# Antibody variants against a helical face of ParE

A leucine set among glutamates marks this site on the bacterial plasmid stabilization system protein ParE, where a hydrophobic patch meets an acidic stretch of helix. The binder is an antibody Fv. All structures and binding effects described here are computed, and none is measured in a laboratory.

Target sequence: MAYNVRIMEKAEQDLSEIVTYFTDKLCNPKAAESLLEEFLEEKNNISDNPYMYPLSNDSVLQSEGYHRFLFKKNYIALYLIDDNEKEVYIMRIFYAKRDYANLI

Starting Fv: VH: EVQLVQSGAEVKKPGESLKISCKGSGYTFTDHRIGWVRQMPGKGLEWMGIINPAESRTRYSPSFQGQVTISADKSITTAYLQWSSLKASDTAMYYCARGLSKYVYEYDYWGQGTLVTVSS VL: DIVMTQTPLSSPVTLGQPASISCRSSQSVTFVGAVTYLSWLQQRPGQPPRLLIYKASNRYSGVPDRFSGSGAGTDFTLKISRVEAEDVGVYYCMQDLETPPTFGGGTKVEIK

Co-folded model of the target and the binder:
């Protein structure tokens, strides 16, 4: 029914770095908390419907099957769908204006 | 004042249908999720599922998927828990609870409970 | 599913003395080393549950300051610094990091 959504180790590290930036450099722990809450809500949404968000706009990532969602306005999560195992793999998380296609 | 008021106790026989209600007041109903929690006699708490009333989107615990239907009518600020065919094992107290915020399952207000007794 | 294990199952306490309740999760409920999705609920006899603590250590509005929560990762504690008669009841931990949210088995606090 629902897909099991796994946050891959690299994506967890990506999120941790974003949170550290908010708490340490911006001194704004409330914004970090809000960002995580939005991410977790979207994780639940793609568990219910992994195809609700489009493939990546980047042609290479699109050809490799990466879907993407935006959260907190400026952050993008890239994920892959495994229909056979009913799993979703959240692979990476980037600031949306970064050239992240080369960082995969 | 935030309140969740549940429908009254029910005594039913196996195979009968039932729909119990949870009416929210004192807050904007569509800004908060409503969850349902079962407590069997002398037992702990079990999460059954949740609804986002703004979108009528439901999520169920795997243990309750297909066993109950959760719904809401935002025009009367009411959430529902429904069985098409009750079993004796459905005998329990059922609570509705309001999410602390629109994104989380931290339940800040709870209904008084609806006791459902299913016996032949 | 994340399994939540509470100890002790029962905690008889003399009025005015402290009580300490432990909760362990089968996997971390602290997300990215930052936010802990762990709540504590109190259920007094014959009453619905009520929220005491959210995000491991934040006291909900109206909860007396004798209640405190601590912990991160997989190991959590609820403390009552001075137990009062009104504190009799069953206390549950709950995680809401992963769906389905899951509860501990409960700890009964009673006056001896």
């Amino acid at each position: 029914m629902a897909y099991n959504v796994r946050i891959m180790e690299k994506a967890e590290q990506d999120l941790s770095e974003i949170v550290t930036y908010f708490t340490d450099k911006l001194c704004n722990p409330k914004a970090a908390e809000s960002l995580l809450e939005e991410f977790l809500e979207e994780k639940n949404n793609i568990s219910d419907n992994p195809y609700m968000y489009p493939l990546s706009n980047d042609s290479v990532l699109q050809s490799e099957g990466y879907h993407r969602f935006l959260f907190k306005k400026n952050y993008i999560a890239l994920y892959l769908i495994d229909d056979n195992e009913k799993e979703v793999y959240i692979m990476r998380i980037f600031y949306a204006k970064r050239d992240y296609a080369n960082l995969i | 004042e935030v309140q969740l008021v549940q429908s009254g106790a029910e005594v039913k026989k196996p195979g009968e249908s039932l729909k119990i209600s949870c009416k929210g007041s004192g807050y904007t109903f569509t800004d908060h999720r409503i969850g349902w929690v079962r407590q069997m006699p002398g037992k702990g708490l079990e999460w059954m599922g949740i609804i986002n009333p703004a979108e009528s989107r439901t999520r169920y615990s795997p243990s309750f998927q297909g066993q109950v239907t959760i719904s809401a009518d935002k025009s009367i600020t009411t959430a529902y828990l429904q069985w098409s065919s009750l079993k004796a094992s459905d005998t329990a107290m059922y609570y509705c609870a309001r999410g602390l915020s629109k994104y989380v399952y931290e339940y800040d207000y709870w209904g008084q409970g609806t006791l459902v007794t299913v016996s032949s | 599913d994340i399994v939540m294990t509470q100890t002790p199952l029962s905690s008889p306490v003399t009025l005015g003395q402290p009580a300490s309740i432990s909760c362990r999760s089968s996997q971390s409920v602290t997300f990215v080393g930052a936010v802990t999705y762990l709540s504590w609920l109190q259920q007094r006899p014959g009453q619905p549950p009520r929220l005491l603590i959210y995000k491991a250590s934040n006291r909900y509005s109206g909860v007396p300051d004798r209640f405190s929560g601590s912990g991160a990762g997989t190991d959590f504690t609820l403390k009552i610094s001075r137990v009062e008669a009104e504190d009799v009841g069953v206390y549950y931990c709950m995680q809401d990091l992963e769906t389905p949210p899951t509860f501990g088995g409960g700890t009964k606090v009673e006056i001896k």

Binder residues carry H: for the heavy chain or L: for the light chain, and target residues have no prefix. Numbering is sequential along each chain.

In the starting model, CDR-L1 covers the hydrophobic patch of Ile7, Leu15, Leu36, Phe39 and Leu40. The heavy chain faces the polar residues Glu37, Glu38, Glu41, Asn44, Asn45 and Asp48. Each candidate is built from and compared with the reference, the best design so far.

## L:Y37N

With L:Y37N present, the binder's hold on the target is predicted to loosen greatly. L:Tyr37 in CDR-L1 hydrogen-bonds to Glu37 and lies against both Glu37 and Leu40. The candidate cannot be placed reliably on ParE, possibly because asparagine is too short and polar to replace the ring. The starting design remains the reference.

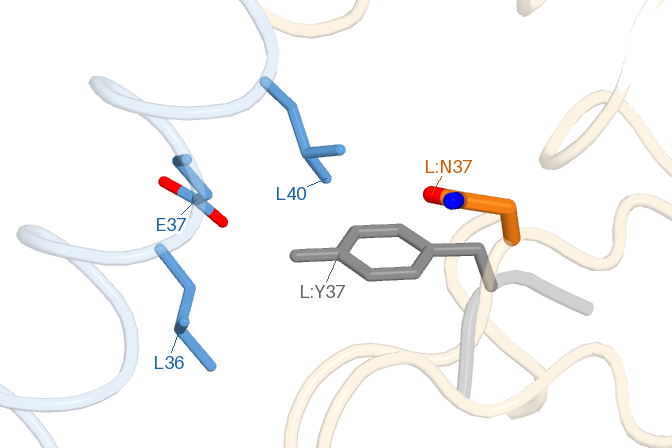
L:Y37N is shown near Leu36, Glu37 and Leu40, with the old side chain gray, the new one orange and target residues blue. Here and below, any dashes link polar atoms that lie close in one sampled model; a bond that most other predictions lack is treated as absent in the text.

## H:V104S

Tighter binding is computed for H:V104S. H:Val104 in CDR-H3 only grazes Glu37, and serine makes no lasting contact; L:Tyr37 also stops packing against Glu37. The contacts do not explain the gain, although a small polar residue may suit these acidic surroundings. The change is carried forward.

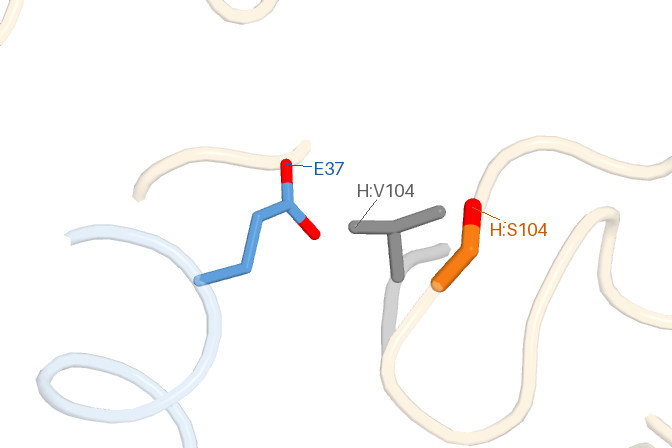
H:V104S is shown beside Glu37.

## L:V32I

Carrying L:V32I, the binder forms a modelled interaction that roughly matches that of the reference. This CDR-L1 position keeps Leu15 and Leu36 as partners and loses Ser16. Either branched side chain appears to serve the two leucines, and the change is not kept.

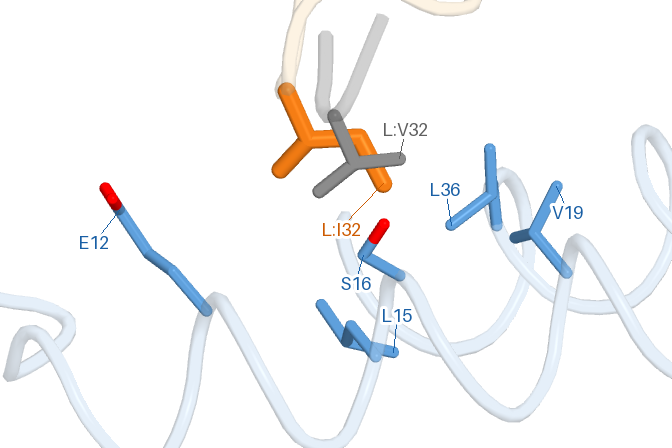
L:V32I is shown with Leu15, Ser16 and Leu36.

## H:Y103N + L:F31W

When H:Y103N + L:F31W is present, the predicted hold loosens sharply. In the reference, H:Tyr103 rests on Glu38 and Glu41, while L:Phe31 meets Ile7, Leu15, Leu36, Phe39 and Leu40. No dependable bound arrangement emerges for the candidate. Loss of the tyrosine ring, crowding by tryptophan or both could be responsible, and neither change is kept.

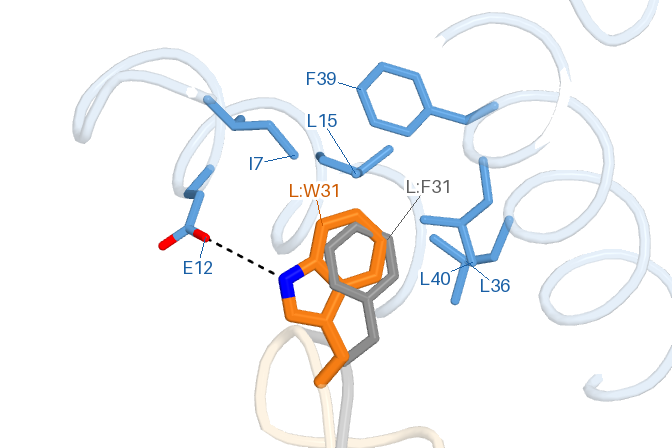
L:F31W is shown among Ile7, Leu15, Leu36, Phe39 and Leu40.

## H:R59P + L:A34G

Much weaker binding is computed for H:R59P + L:A34G. H:Arg59 in CDR-H2 forms salt bridges with Glu41 and Asp48, lies against Asn44 and hydrogen-bonds to Asn45, whereas L:Ala34 merely brushes Val19. The candidate's placement is uncertain. Losing arginine seems the likelier cause, but proline and glycine could each disturb a loop. The reference stands.

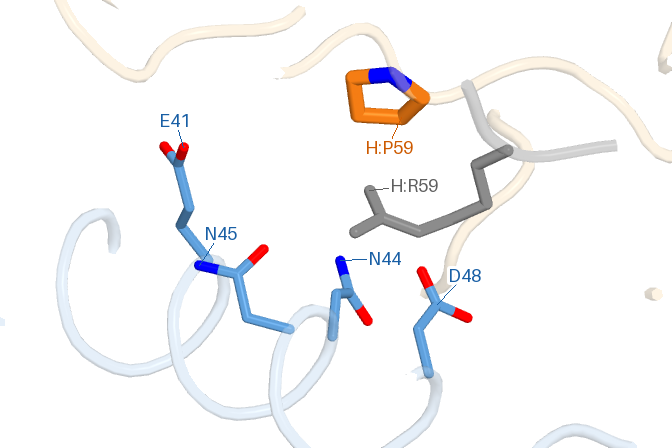
H:R59P is shown with Glu41, Asn44, Asn45 and Asp48.

## H:R33S

Carrying H:R33S, the binder is predicted to interact more strongly than the reference does. H:Arg33 in CDR-H1 forms a salt bridge with Glu41, while serine has no persistent partner, and the bridge from L:Lys55 to Glu37 also disappears. These losses do not account for the improvement. Since H:Arg59 already pairs with Glu41, a second arginine may add more crowding than attraction. This candidate becomes the reference.

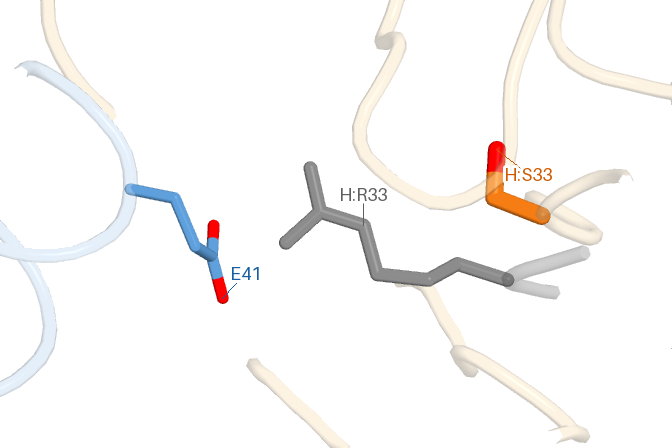
H:R33S is shown beside Glu41.

## L:V32I with H:Ser33 in place

With L:V32I added to this reference, the hold is expected to stay about the same. Isoleucine retains Leu15 and Leu36 and trades Ser16 for Val19. The extra hydrophobic reach brings no evident benefit, so the reference is unchanged.

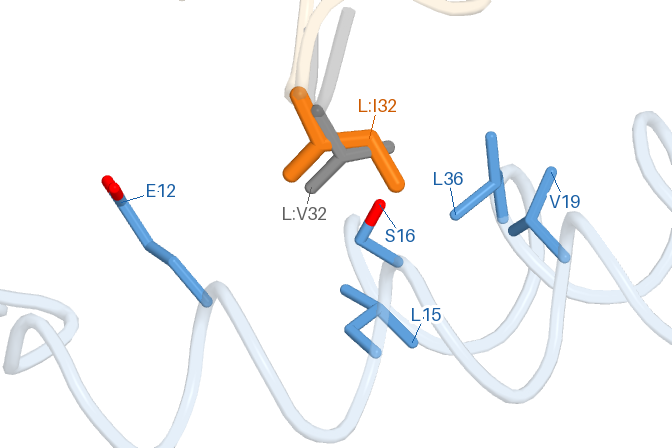
L:V32I is shown with Leu15, Ser16, Val19 and Leu36.

## H:S33F + L:V32I

The computed result for H:S33F + L:V32I is tighter binding. H:Phe33 lies against Glu41, which serine does not engage, and L:Ile32 keeps Leu15 and Leu36 while losing Ser16. Elsewhere, H:Tyr103 gains a backbone hydrogen bond with Glu37, and H:Tyr105 a hydrogen bond to Glu41.

Because L:V32I alone is neutral on the same reference, the gain probably depends on phenylalanine, whose ring can cover the glutamate's methylene groups. Both changes are carried forward.

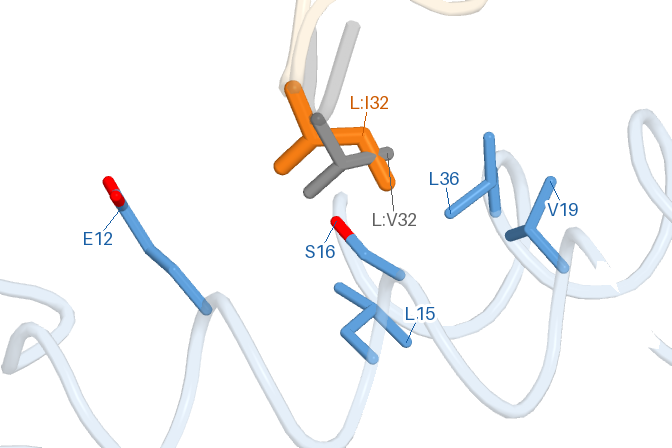
L:V32I is shown near Glu12, Leu15, Ser16, Val19 and Leu36.

## H:Y105H

Carrying H:Y105H, the binder roughly equals the reference in predicted strength. H:Tyr105 in CDR-H3 rests on Glu41 and hydrogen-bonds to it, and histidine does neither. A new salt bridge from L:Glu98 to Lys43 and a hydrogen bond from L:Thr99 to Asn44 may compensate. The reference keeps tyrosine.

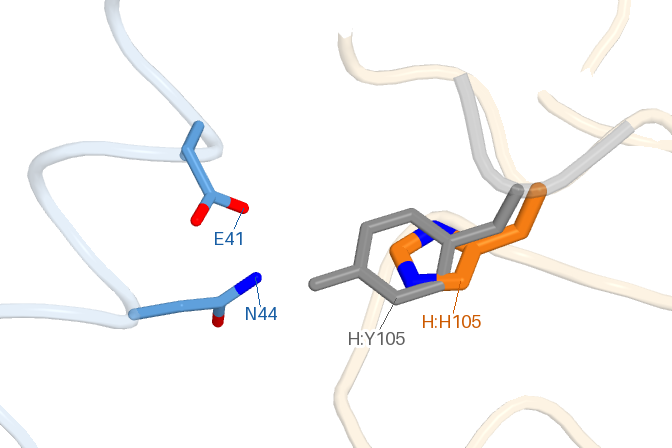
H:Y105H is shown with Glu41 and Asn44.

## H:S104N + L:L97H

Once H:S104N + L:L97H is present, the modelled hold becomes far looser. H:Ser104 scarcely reaches Glu37, while L:Leu97 in CDR-L3 sits against Leu40. The candidate has no trustworthy bound model. Polar histidine may be a poor partner for Leu40, but its effect cannot be separated from that of asparagine. Both changes are dropped.

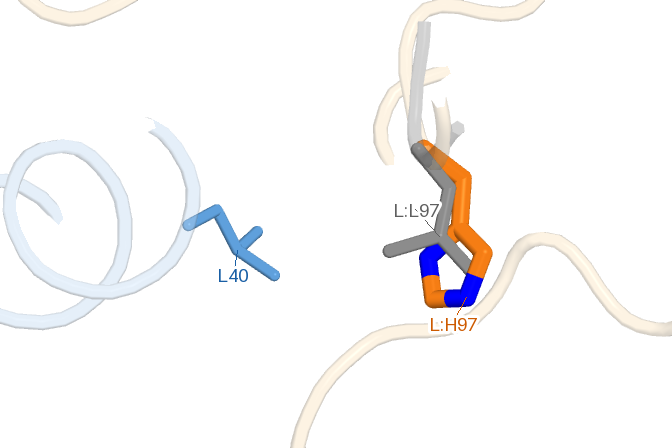
L:L97H is shown beside Leu40, with the candidate laid onto the reference pose.

## H:R59A

Far weaker binding is computed for H:R59A. Alanine has neither the charge to pair with Glu41 and Asp48 nor the reach that arginine uses to engage Asn44 and Asn45, and no reliable complex is obtained. As a single change, this isolates the importance of H:Arg59, which stays in the reference.

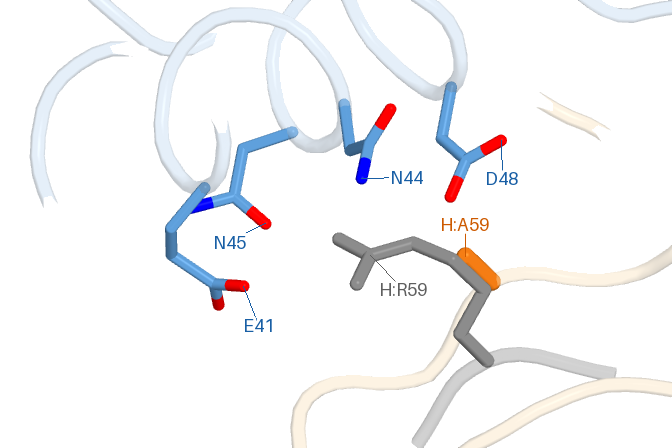
H:R59A is shown facing Glu41, Asn44, Asn45 and Asp48.

## H:R57E + H:R59L

Carrying H:R57E + H:R59L, the binder has a much weaker predicted interaction than the reference. The pair removes both the H:Arg59 network and the neighbouring arginine that rests on Asn45, and the binding geometry is left unresolved. Leucine cannot form salt bridges, and glutamate may be repelled by the acidic surface, though losing H:Arg59 could suffice. Neither change is retained.

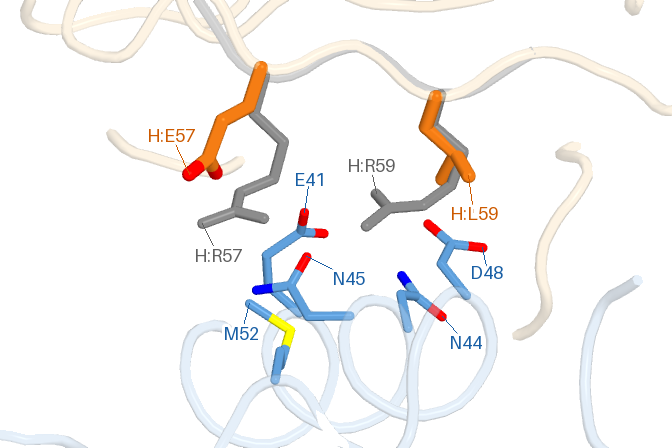
H:R57E + H:R59L is laid onto the reference pose near Glu41, Asn44, Asn45, Asp48 and Met52.

## L:Y37N with H:Phe33 in place

With L:Y37N in this background, the hold is predicted to loosen. Tyrosine packs against Leu40, which asparagine hardly reaches. L:Lys55 regains its salt bridge with Glu37, but H:Tyr103 loses its backbone hydrogen bond there, and H:Glu106 brings a negative charge close. The result again suggests a need for the ring, and the reference stands.

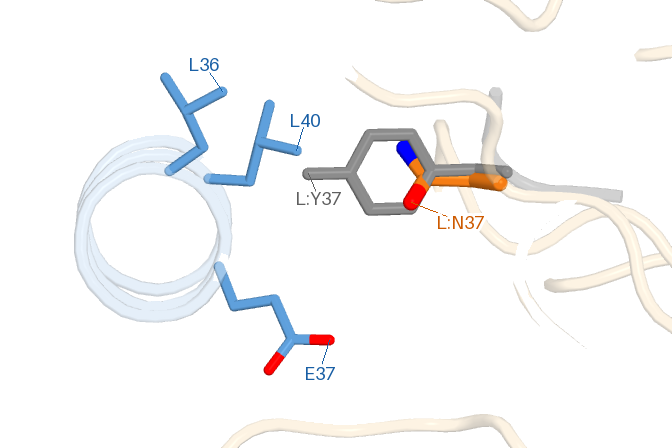
L:Y37N is shown with Leu36, Glu37 and Leu40.

## H:F33N + L:L97F

Computation gives much weaker binding for H:F33N + L:L97F. Asparagine gives up the packing of H:Phe33 against Glu41, and the backbone hydrogen bond between H:Tyr103 and Glu37 is lost. L:Phe97 still meets Leu40, as leucine does. The contacts point toward the heavy-chain change, although a poor fit of the bulkier L:Phe97 is not excluded. The pair is discarded.

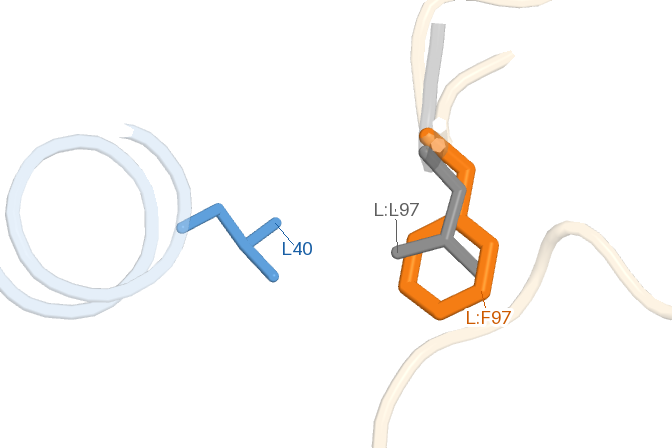
L:L97F is shown beside Leu40.

## L:Y54R

Carrying L:Y54R, the binder is expected to interact about as strongly as the reference. This framework tyrosine only skims Lys30, whereas arginine forms salt bridges with Glu33 and Glu37. L:Lys55 also gains packing against Glu33 and a bridge to Glu37. However, Glu37 loses its hydrogen bonds with H:Ser101 and H:Tyr103 and now lies near H:Glu106. Gains and losses appear to cancel, and the change is not kept.

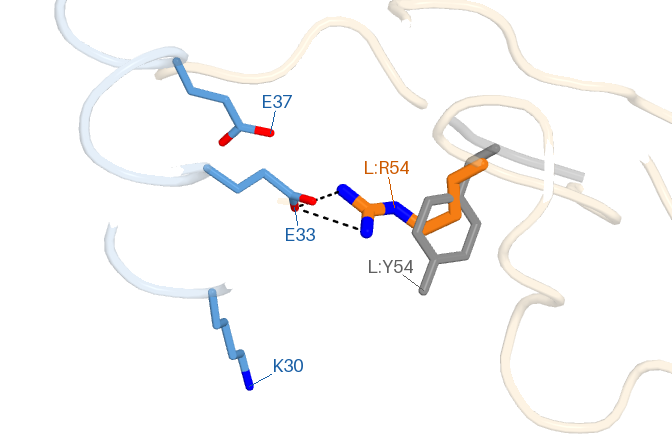
L:Y54R is shown with Lys30, Glu33 and Glu37.

## H:S104R + L:Y37R

When H:S104R + L:Y37R is present, the predicted hold loosens. H:Arg104 turns a marginal contact with Glu37 into packing and a salt bridge, but L:Arg37 only grazes Glu37 and Leu40. H:Ser101 and H:Tyr103 lose their hydrogen bonds with Glu37.

Further bridges form from L:Lys55 to Glu33 and from L:Glu98 to Lys43, and L:Thr99 meets Asn44. These additions apparently fail to repay the lost ring packing and hydrogen bonds. The reference is unchanged.

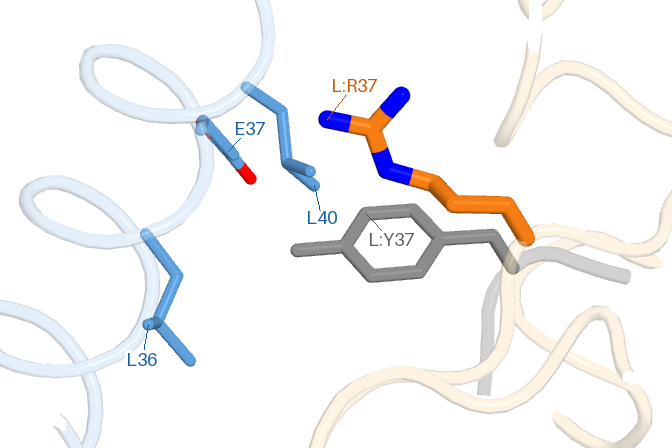
L:Y37R is shown near Leu36, Glu37 and Leu40.

## H:R59N + H:Y103G

Greatly weakened binding is computed for H:R59N + H:Y103G. Asparagine cannot reproduce the salt bridges of H:Arg59, and glycine removes a ring that covers Glu37, Glu38 and Glu41. The candidate has no well-defined position on the target. Because replacing H:Arg59 alone is already damaging, the cost of glycine is unknown. Both changes are dropped.

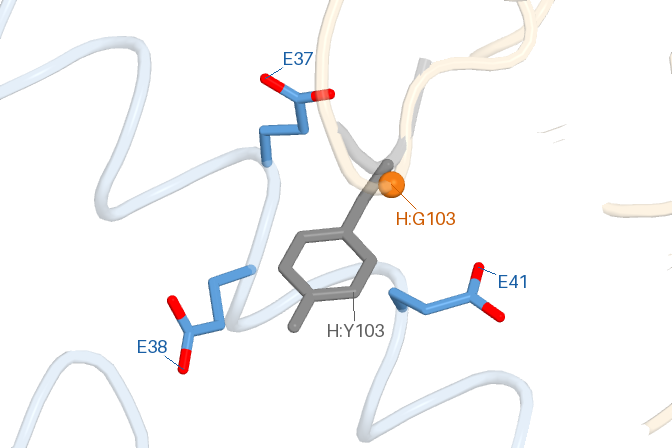
H:Y103G is laid onto the reference pose beside Glu37, Glu38 and Glu41.

## L:Y37F + L:D96T

Carrying L:Y37F + L:D96T, the binder forms a stronger predicted interaction than the reference. L:Phe37 keeps the contact with Leu40 and adds Glu37, while position L:96 in CDR-L3 has no stable target contact before or after. L:Val35 and L:Lys55 gain packing against Glu33, although H:Glu106 approaches Glu37 and H:Tyr103 loses its backbone hydrogen bond.

The ring may settle better without its hydroxyl, or removing an aspartate may help against an acidic target. Neither effect is isolated, and both changes are carried forward.

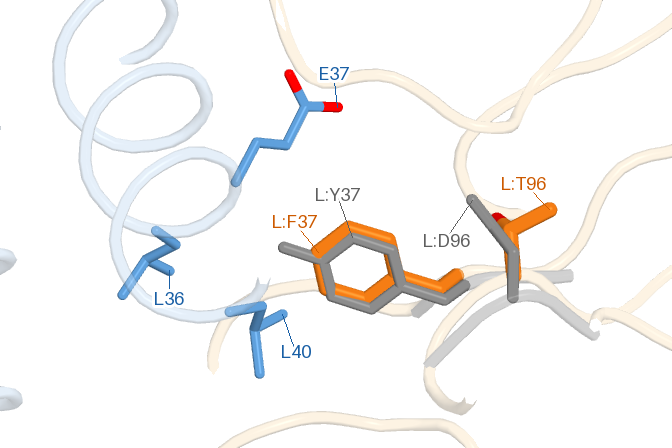
L:Y37F + L:D96T is shown with Leu36, Glu37 and Leu40.

## H:R33F + H:V104S + L:V32I + L:Y37F + L:D96T

These accumulated changes give the best design of the series. It is predicted to bind far better than the start, and its interface is modelled with confidence.

Final Fv: VH: EVQLVQSGAEVKKPGESLKISCKGSGYTFTDHFIGWVRQMPGKGLEWMGIINPAESRTRYSPSFQGQVTISADKSITTAYLQWSSLKASDTAMYYCARGLSKYSYEYDYWGQGTLVTVSS VL: DIVMTQTPLSSPVTLGQPASISCRSSQSVTFIGAVTFLSWLQQRPGQPPRLLIYKASNRYSGVPDRFSGSGAGTDFTLKISRVEAEDVGVYYCMQTLETPPTFGGGTKVEIK

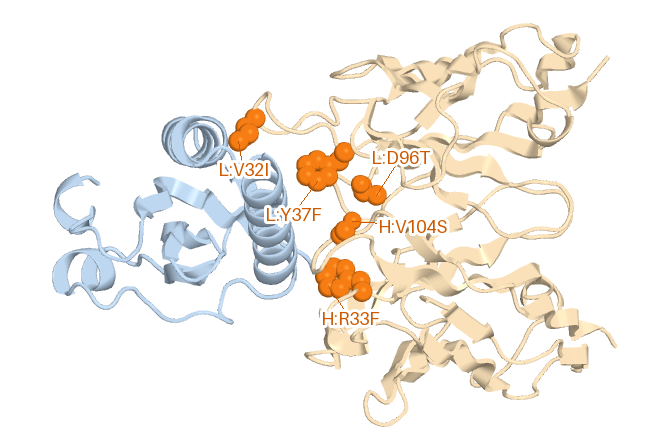
The final complex is shown with ParE pale blue, the binder pale orange and side chains that differ from the start as orange spheres.

## What the predictions favor against ParE

On the polar side, the predictions favor arginine at H:59, where one long, positive side chain spans Glu41, Asn44, Asn45 and Asp48. Every candidate lacking it fares far worse. Aromatic rings cover the nearby glutamates, with H:Phe33 on Glu41 and H:Tyr103 across Glu37, Glu38 and Glu41, although the evidence for both comes from paired changes. A small serine is preferred at H:104, and H:105 tolerates histidine.

On the hydrophobic side, the favored design places L:Phe31 across the patch, valine or isoleucine at L:32 against Leu15 and Leu36, and L:Leu97 against Leu40. Position L:37 appears to need an aromatic ring over Leu40, but can do without the hydroxyl.

The predictions argue against replacing H:Arg59 or shortening L:37 to a polar side chain and, less directly, against altering L:Phe31, L:Leu97 or H:Tyr103. They also give no support to adding positive charge simply because the site is acidic: arginines at H:33, L:54 and H:104 all form salt bridges, yet none comes with better predicted binding. The models favor one well-placed arginine anchor, supported by aromatic and aliphatic packing along the helices.